The target is the reverse transcriptase RNase H-like domain-containing protein of Chenopodium quinoa.

Target sequence: MTPPLLSKTADGKSLQLYLAVSTQAVSAVLAREAESQQLPVYYISKTLLSVETRYSSLEKLVLALVVASRKIRHYFETHPIVVKTNYSVKVVLRRPELTG

Starting antibody Fv, with heavy (HC) and light (LC) chains each numbered sequentially: VH: DVQLQESGPSLVKPSQTLSLTCSVTGDSVTGSQWSWIRKFPGNRLEYMGYVMHSNFRFYNPSLKSRISITRDTSKNQYYLDLNSVTTEDTATYYCANLLDDYWGQGTLVTVSA VL: DIVLTQSPATLSVTPGNSVSLSCRASQSVGTNLHWYQQKSHESPRLLIKAASTRESGIPSRFSGSGSGTDFTLSINSVETEDFGMYFCQQRNSHPVTFGGGTKLEIK

Backbone model:
């Protein structure tokens, strides 16, 4: 049985959102695949506020996703977004509201 | 404490491949972003690129197809390969993590016949 | 590429005096502008992140200001250990780029 896909009705091809988190910062890279390569489309970086540096890694990942969804809302509204992290869990998002 | 240490040859002949290793202790190369940066004679700094999870890689277009940055998570190391070097690739090479601002000590690589 | 232009190229100063170093970006980088110090035979050392946030362990005589395209690093009452190279760096756009540097030297 195939589970439902969040991105079934997307207007364009899937984009990949690579999230990186550290003690002091988060980043997000929106990429598209071309000829077996990942090509960056957009880059977001945020230096963490003092209170945010004490978040868990998962909390920082959520923060990175929220920041990205707001900055690149157009892409989230027009493409399926496959979120890539160094955790085992993958998430496909269609709309920024799902992060909010 | 996180430490980054470059290793590799100090002399490379033109047209060869420059290969460097960054050994990381105190943090895992499975997360974050792991970069190579070089400083030319005359103090010009150039960001070369990075590798991160899922083996996503970014390379500075100025290096065209000559650059490869890879990692070995079992050894907690990441690598620079720069193909077809010329004397203009003579520089001090740093491994670095710019998200948490860790830098290696740097290693001078001279490209000379 | 975003070009970062630092001025002046060299600053000669007597210890105890204050200085300001300029970095101008060819297009807006928001607050994604960082300042590094590099002394001879050492790695770059982060001083100021995100335009104005001092890195842990950096003396309070260092401060940063600016946003968009114009940024300043200020050193109040320069000390002898402050001499060396200073670089700005932007992380707003790929690739990351650095300014050409300002050499701070003893007068």

Every structure and outcome here is computed, and none has been confirmed by experiment.

Step 1 swaps HC Ser32 to Asn and HC Asp100 to Leu. Ser32 only grazes target Ala20, Val21 and Ser22, while Asp100 hydrogen-bonds to target Ser22 and the backbone of Thr23 and Gln24. Rank the variant against the parent sequence, the best design so far: which is predicted to bind more strongly?

Prediction: The parent sequence, by a wide margin. The variant cannot be placed reliably on the target. Leucine has no way to replace the aspartate's side-chain hydrogen bonds to this polar loop, which is a plausible cause, but this step cannot separate the two swaps.

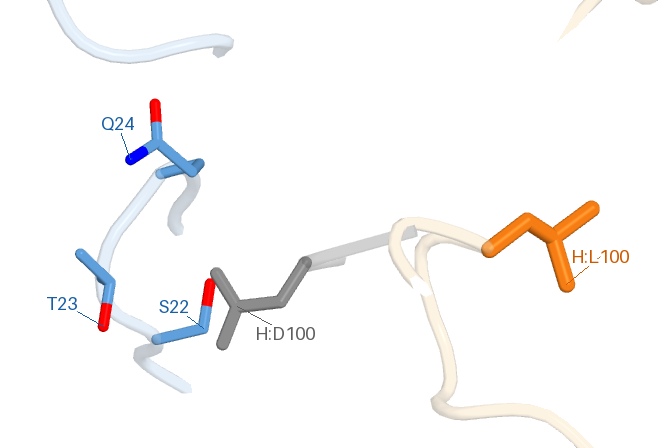
HC Asp100 to Leu, overlaid on the parent's pose near target Ser22, Thr23 and Gln24, with the old side chain gray, the new one orange and target residues blue. The close-ups each come from a single predicted structure, whose polar contacts are dashed; the description keeps to bonds found in a majority of the models.

Step 2 swaps HC Ser32 to Gly and HC Phe56 to Met. Ser32 sits lightly against target residues 20 to 22, and Phe56 packs against target Tyr18, Val29, Ala31 and Gln38. Would this pair set the binder back?

Prediction: Yes, binding worsens sharply, and no dependable pose emerges. A flexible methionine may cover the target's strands less well than a flat ring, and glycine may loosen the first HC loop. Either or both could be responsible.

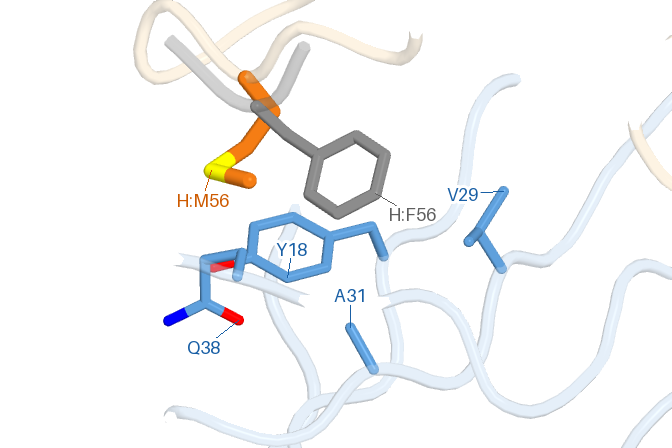
HC Phe56 to Met beside target Tyr18, Val29, Ala31 and Gln38.

Step 3 swaps LC Asn92 to Phe in the third LC loop, where the asparagine just brushes target Tyr43. Would this make the binder better?

Prediction: Probably not; it looks unchanged. The ring reaches target Thr2, Pro3 and Pro4, and LC Asn32 gains a hydrogen bond to target Ser45. The end of a chain is often mobile, which may be why packing there earns nothing.

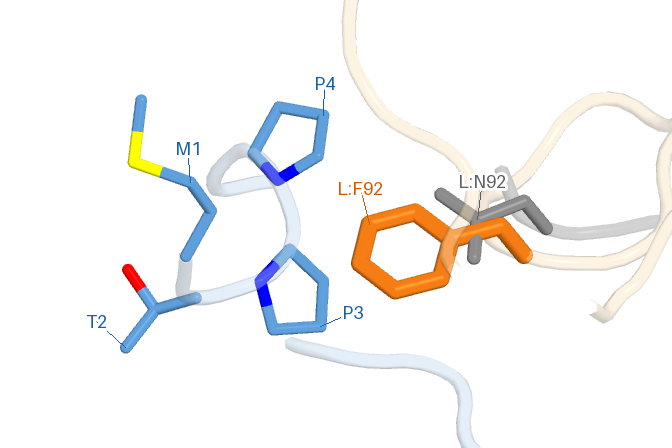
LC Asn92 to Phe with target Met1, Thr2, Pro3 and Pro4.

Step 4 swaps LC Asn92 to Gly, removing the side chain that lies at the edge of target Tyr43. Will the binder engage the target more strongly?

Prediction: No, about as strongly. Glycine makes no lasting contact with the target. Since both a large ring and no side chain are tolerated, this position seems to contribute little, and Asn92 stays.

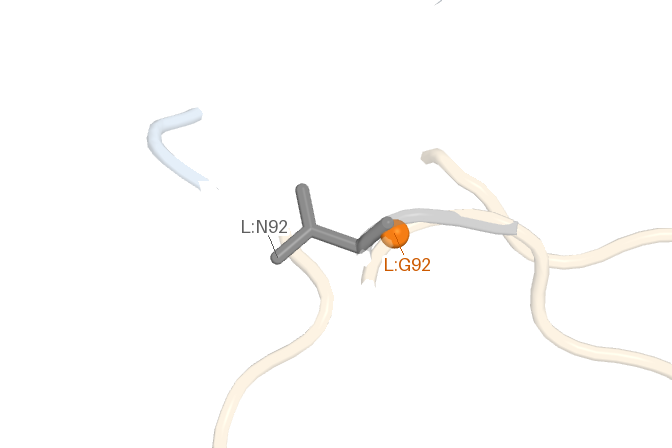
LC Asn92 to Gly, with no target residue near enough to be drawn.

Step 5 swaps HC Tyr50 to Phe and LC His94 to Gln. Tyr50 has only a glancing contact with target Val29, and His94 rests on target Tyr43. Between variant and parent sequence, which is predicted to bind more strongly?

Prediction: The variant appears stronger. Phe50 packs against target Tyr43, Gln94 touches both Tyr43 and Leu6, and HC Phe56 extends its reach to target Pro40. Dropping the hydroxyl may let the ring settle into a nonpolar spot, and flexible glutamine may fit better beside it, though neither can be credited alone. Both swaps enter the parent sequence.

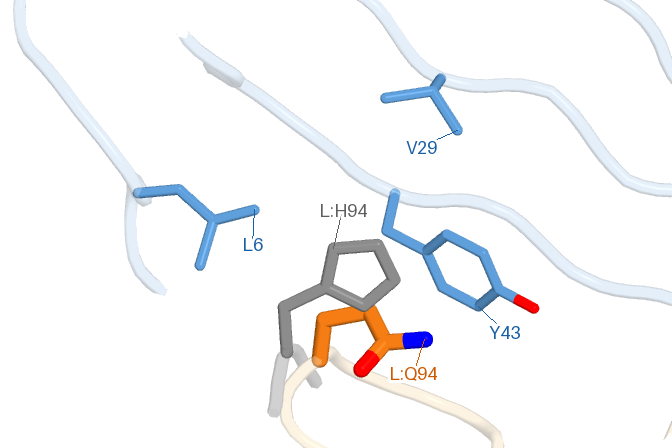
LC His94 to Gln among target Leu6, Val29 and Tyr43.

Step 6 swaps HC His53 to Val and LC Arg91 to Gln. His53 hydrogen-bonds to the backbone of target Leu19 and lies against Lys84, Thr85 and Asn86, while Arg91 skims target Tyr43 and Ser45. Would the pair be a step backward?

Prediction: No, a step forward. Val53 gives up the hydrogen bond and packs against target Tyr18, Thr85 and Asn86, and Gln91 remains in only faint contact. HC Gln33 trades its packing on target Ala20 for a hydrogen bond to Tyr43, and HC Met52 reaches target Val29. A compact nonpolar residue may seat the second HC loop better, or losing arginine's bulk and charge may help. Both swaps are carried forward.

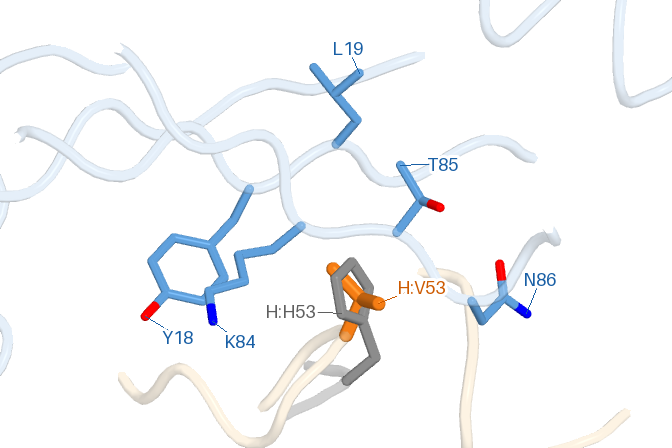
HC His53 to Val near target Tyr18, Leu19, Lys84, Thr85 and Asn86.

Step 7 swaps HC Gly31 to Arg and HC Leu99 to Ser. Gly31 is in marginal contact with target Asn86, and Leu99, in the third HC loop, covers target Ser22, Ala25 and Ser27. Would these swaps improve the binder?

Prediction: Probably not; it looks worse. Arg31 still hardly meets target Asn86, and Ser99 only grazes target Ser22, Gln24 and Ala25. Serine is probably too short to fill the space over these small residues, although the arginine may share the blame.

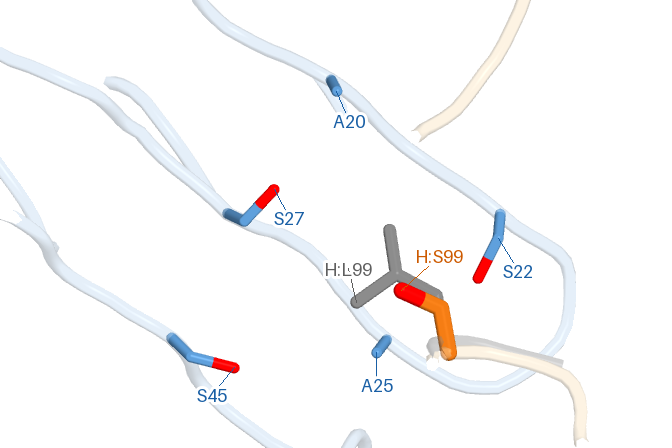
HC Leu99 to Ser with target Ala20, Ser22, Ala25, Ser27 and Ser45.

Step 8 swaps HC Ser32 to Phe and LC Ala50 to Arg. Ser32 borders target Ala20, Val21 and Ser22, and Ala50, in the second LC loop, packs against target Thr47. Will the pair strengthen the binder's hold?

Prediction: No, it holds far less strongly, and the model finds no trustworthy pose. Both swaps put a large side chain where a small one lies near the target, so crowding at either site is a reasonable guess.

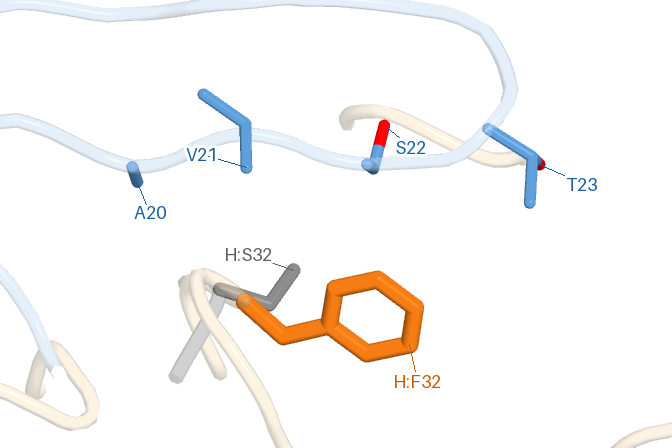
HC Ser32 to Phe next to target Ala20, Val21, Ser22 and Thr23.

Step 9 swaps LC Asn32 to Gln in the first LC loop, where the asparagine hydrogen-bonds to the backbone of target Ser45. Set against the parent sequence, which version is expected to bind more strongly?

Prediction: The parent sequence binds more strongly. Gln32 bonds instead to target Thr47, through both its backbone and its side chain. The contacts alone do not explain the decline, but the shorter amide may suit the distance to the strand, with less flexibility to give up on binding.

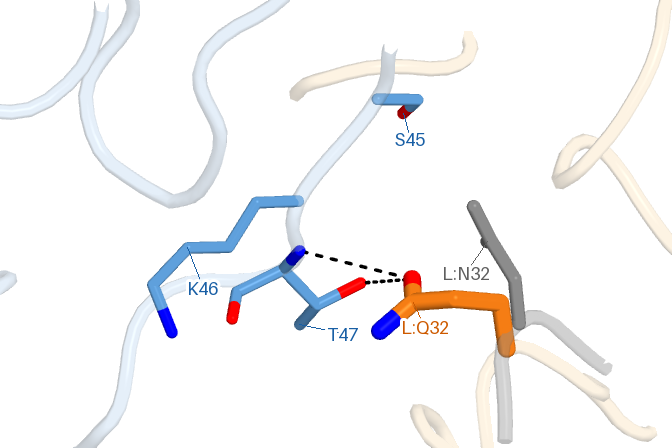
LC Asn32 to Gln alongside target Ser45, Lys46 and Thr47.

Step 10 swaps HC Val53 to His and LC Gln94 to His, restoring two starting residues. Val53 lies against target Tyr18, Thr85 and Asn86, and Gln94 against target Tyr43. Would the binder lose ground?

Prediction: Yes, binding worsens. His53 recovers its hydrogen bond to the backbone of target Leu19 but leaves Tyr18, and His94 still rests on target Tyr43. HC Gln33 regains target Ala20, while HC Met52 loses target Val29. With HC Phe50 and LC Gln91 still present, this suggests that at least one of Val53 and Gln94 matters, and that a recovered hydrogen bond need not mean a better fit.

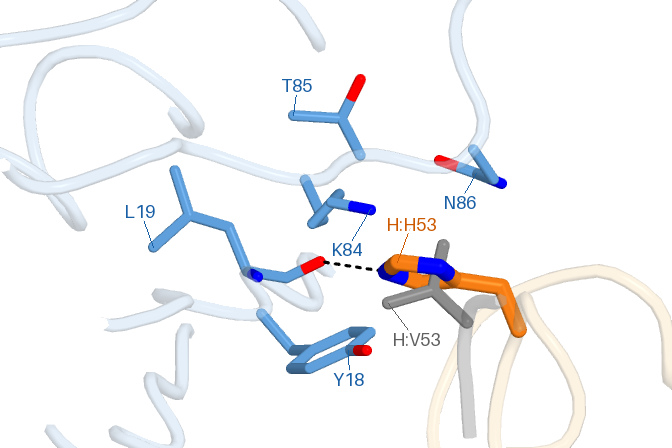
HC Val53 to His near target Tyr18, Leu19, Lys84, Thr85 and Asn86.

Step 11 swaps HC Gln33 to Glu in the first HC loop, where the glutamine hydrogen-bonds to target Ser27 and Tyr43. Would this make a better binder?

Prediction: Probably, yes. Glu33 keeps both bonds and also packs against Tyr43. HC Ser32 gains a hydrogen bond to target Ser22, and LC Gln91 gains one to target Tyr43. Glutamate has nearly the same shape as glutamine, but its charged carboxylate is likely a stronger acceptor for the two target hydroxyls. Glu33 joins the parent sequence.

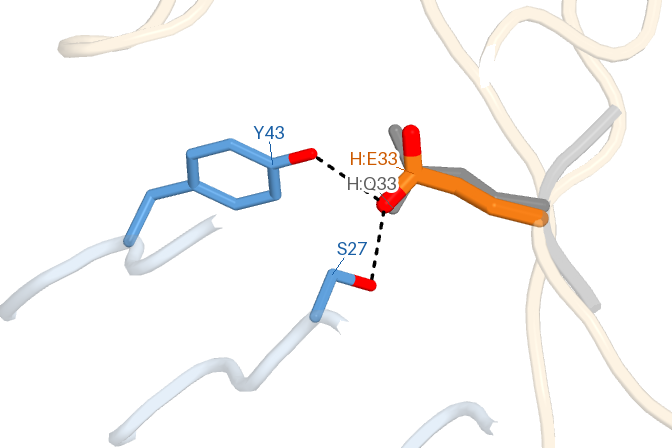
HC Gln33 to Glu with target Ser27 and Tyr43.

Step 12 swaps HC Asp100 to Pro. The aspartate sits against target Ser22 and Thr23 and hydrogen-bonds to the backbone of Thr23 and Gln24. Will proline let the binder engage more strongly?

Prediction: No, much less strongly, and no convincing pose is found. Like the leucine of step 1, proline lacks a carboxylate to accept hydrogen bonds from the target loop. Its ring may also distort the third HC loop.

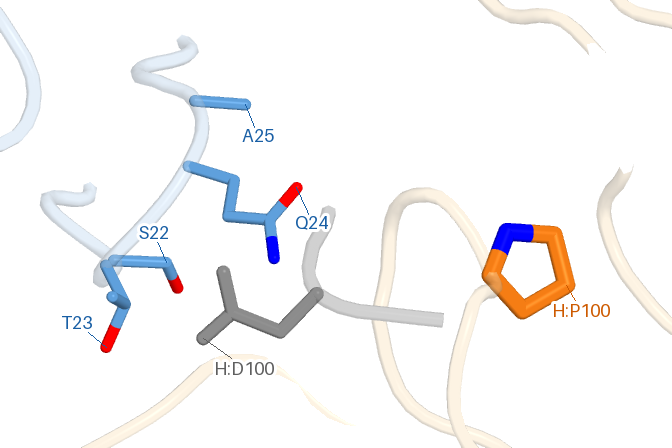
HC Asp100 to Pro, overlaid on the parent's pose near target Ser22, Thr23, Gln24 and Ala25.

Step 13 swaps HC Ser32 to Asn, this time alone. The serine now hydrogen-bonds to target Ser22. Which is predicted to bind more strongly, variant or parent sequence?

Prediction: Neither; they look equivalent. Asn32 packs against target Ser22 in place of the hydrogen bond, so that bond seems dispensable. This points to HC Asp100 to Leu as the main problem in step 1, although the parent sequence has changed since then. Ser32 stays.

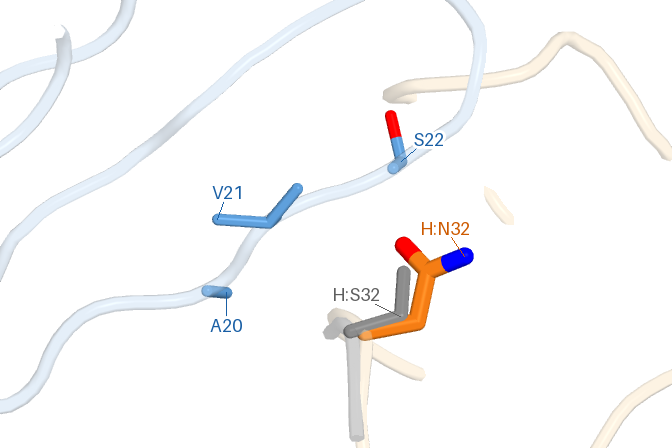
HC Ser32 to Asn next to target Ala20, Val21 and Ser22.

Step 14 swaps HC Gly31 to Ser, where the glycine only just reaches target Asn86. Would this be a step backward?

Prediction: No, more like standing still. Ser31 packs against Asn86, but a small contact with a loop at the rim of the site apparently adds little. Gly31 stays.

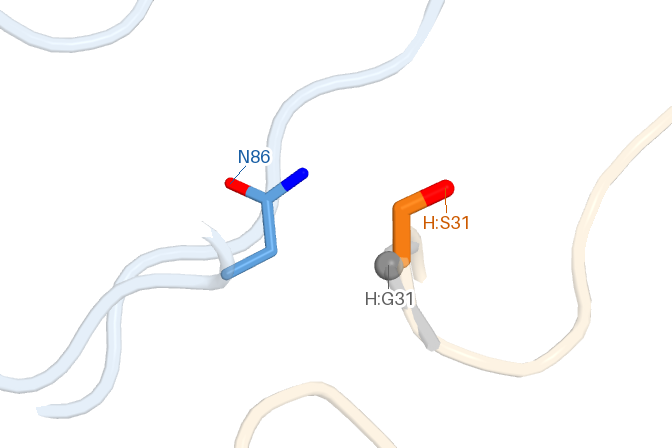
HC Gly31 to Ser beside target Asn86.

Step 15 swaps HC Glu33 to His. The glutamate hydrogen-bonds to target Ser27 and Tyr43 and lies against the latter. Would histidine make the binder better?

Prediction: Probably not; it looks far worse. His33 keeps only the bond to Ser27. HC Ser32 and LC Gln91 lose their hydrogen bonds to target Ser22 and Tyr43 respectively, and HC Leu99 comes away from target Ser27. A rigid ring seems unable to bridge the two hydroxyls as glutamine and glutamate do, and the neighboring contacts loosen as well.

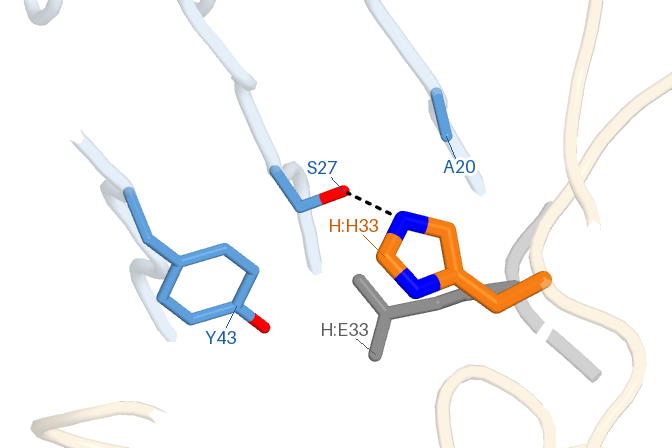
HC Glu33 to His among target Ala20, Ser27 and Tyr43.

The best design overall comes from step 11. It carries HC Gln33 to Glu, Tyr50 to Phe and His53 to Val, along with LC Arg91 to Gln and His94 to Gln. It has a confidently modelled interface and is predicted to bind far better than the starting antibody.

Final sequence: VH: DVQLQESGPSLVKPSQTLSLTCSVTGDSVTGSEWSWIRKFPGNRLEYMGFVMVSNFRFYNPSLKSRISITRDTSKNQYYLDLNSVTTEDTATYYCANLLDDYWGQGTLVTVSA VL: DIVLTQSPATLSVTPGNSVSLSCRASQSVGTNLHWYQQKSHESPRLLIKAASTRESGIPSRFSGSGSGTDFTLSINSVETEDFGMYFCQQQNSQPVTFGGGTKLEIK

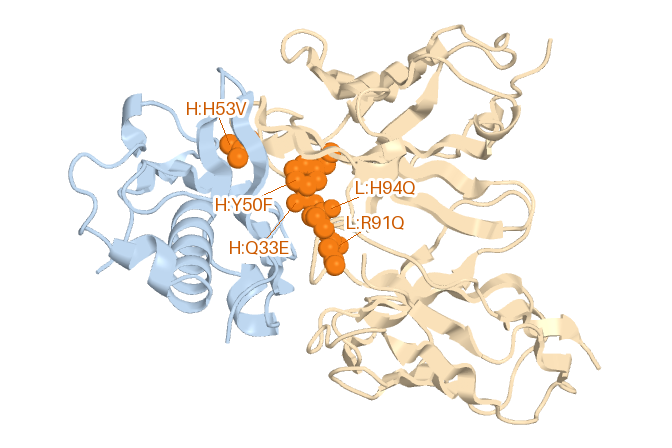
The whole final complex, with the target pale blue, the binder pale orange and side chains that differ from the start as orange spheres.

What does this target want from a binder? The predictions favor two acidic anchors: a glutamate at HC 33 bridging target Ser27 and Tyr43, and an aspartate at HC 100 holding the backbone of target Thr23 and Gln24. Target Tyr43 is a hub, also met by HC Phe50 and by glutamines at LC 91 and 94. The favored design covers the strand surface around target Tyr18 and Val29 with nonpolar HC Met52, Val53 and Phe56, and lays HC Leu99 over target Ala25, though none of these is tested alone. At LC 32, asparagine is preferred to the longer glutamine.

The predictions argue against histidine at HC 33 and against losing the carboxylate at HC 100. On the weaker evidence of paired swaps, they also discourage bulk at HC 32 or LC 50, glycine at HC 32, arginine at HC 31, methionine at HC 56 and serine at HC 99. Extra contacts at the rim, from Phe at LC 92 or Ser at HC 31, bring no predicted gain.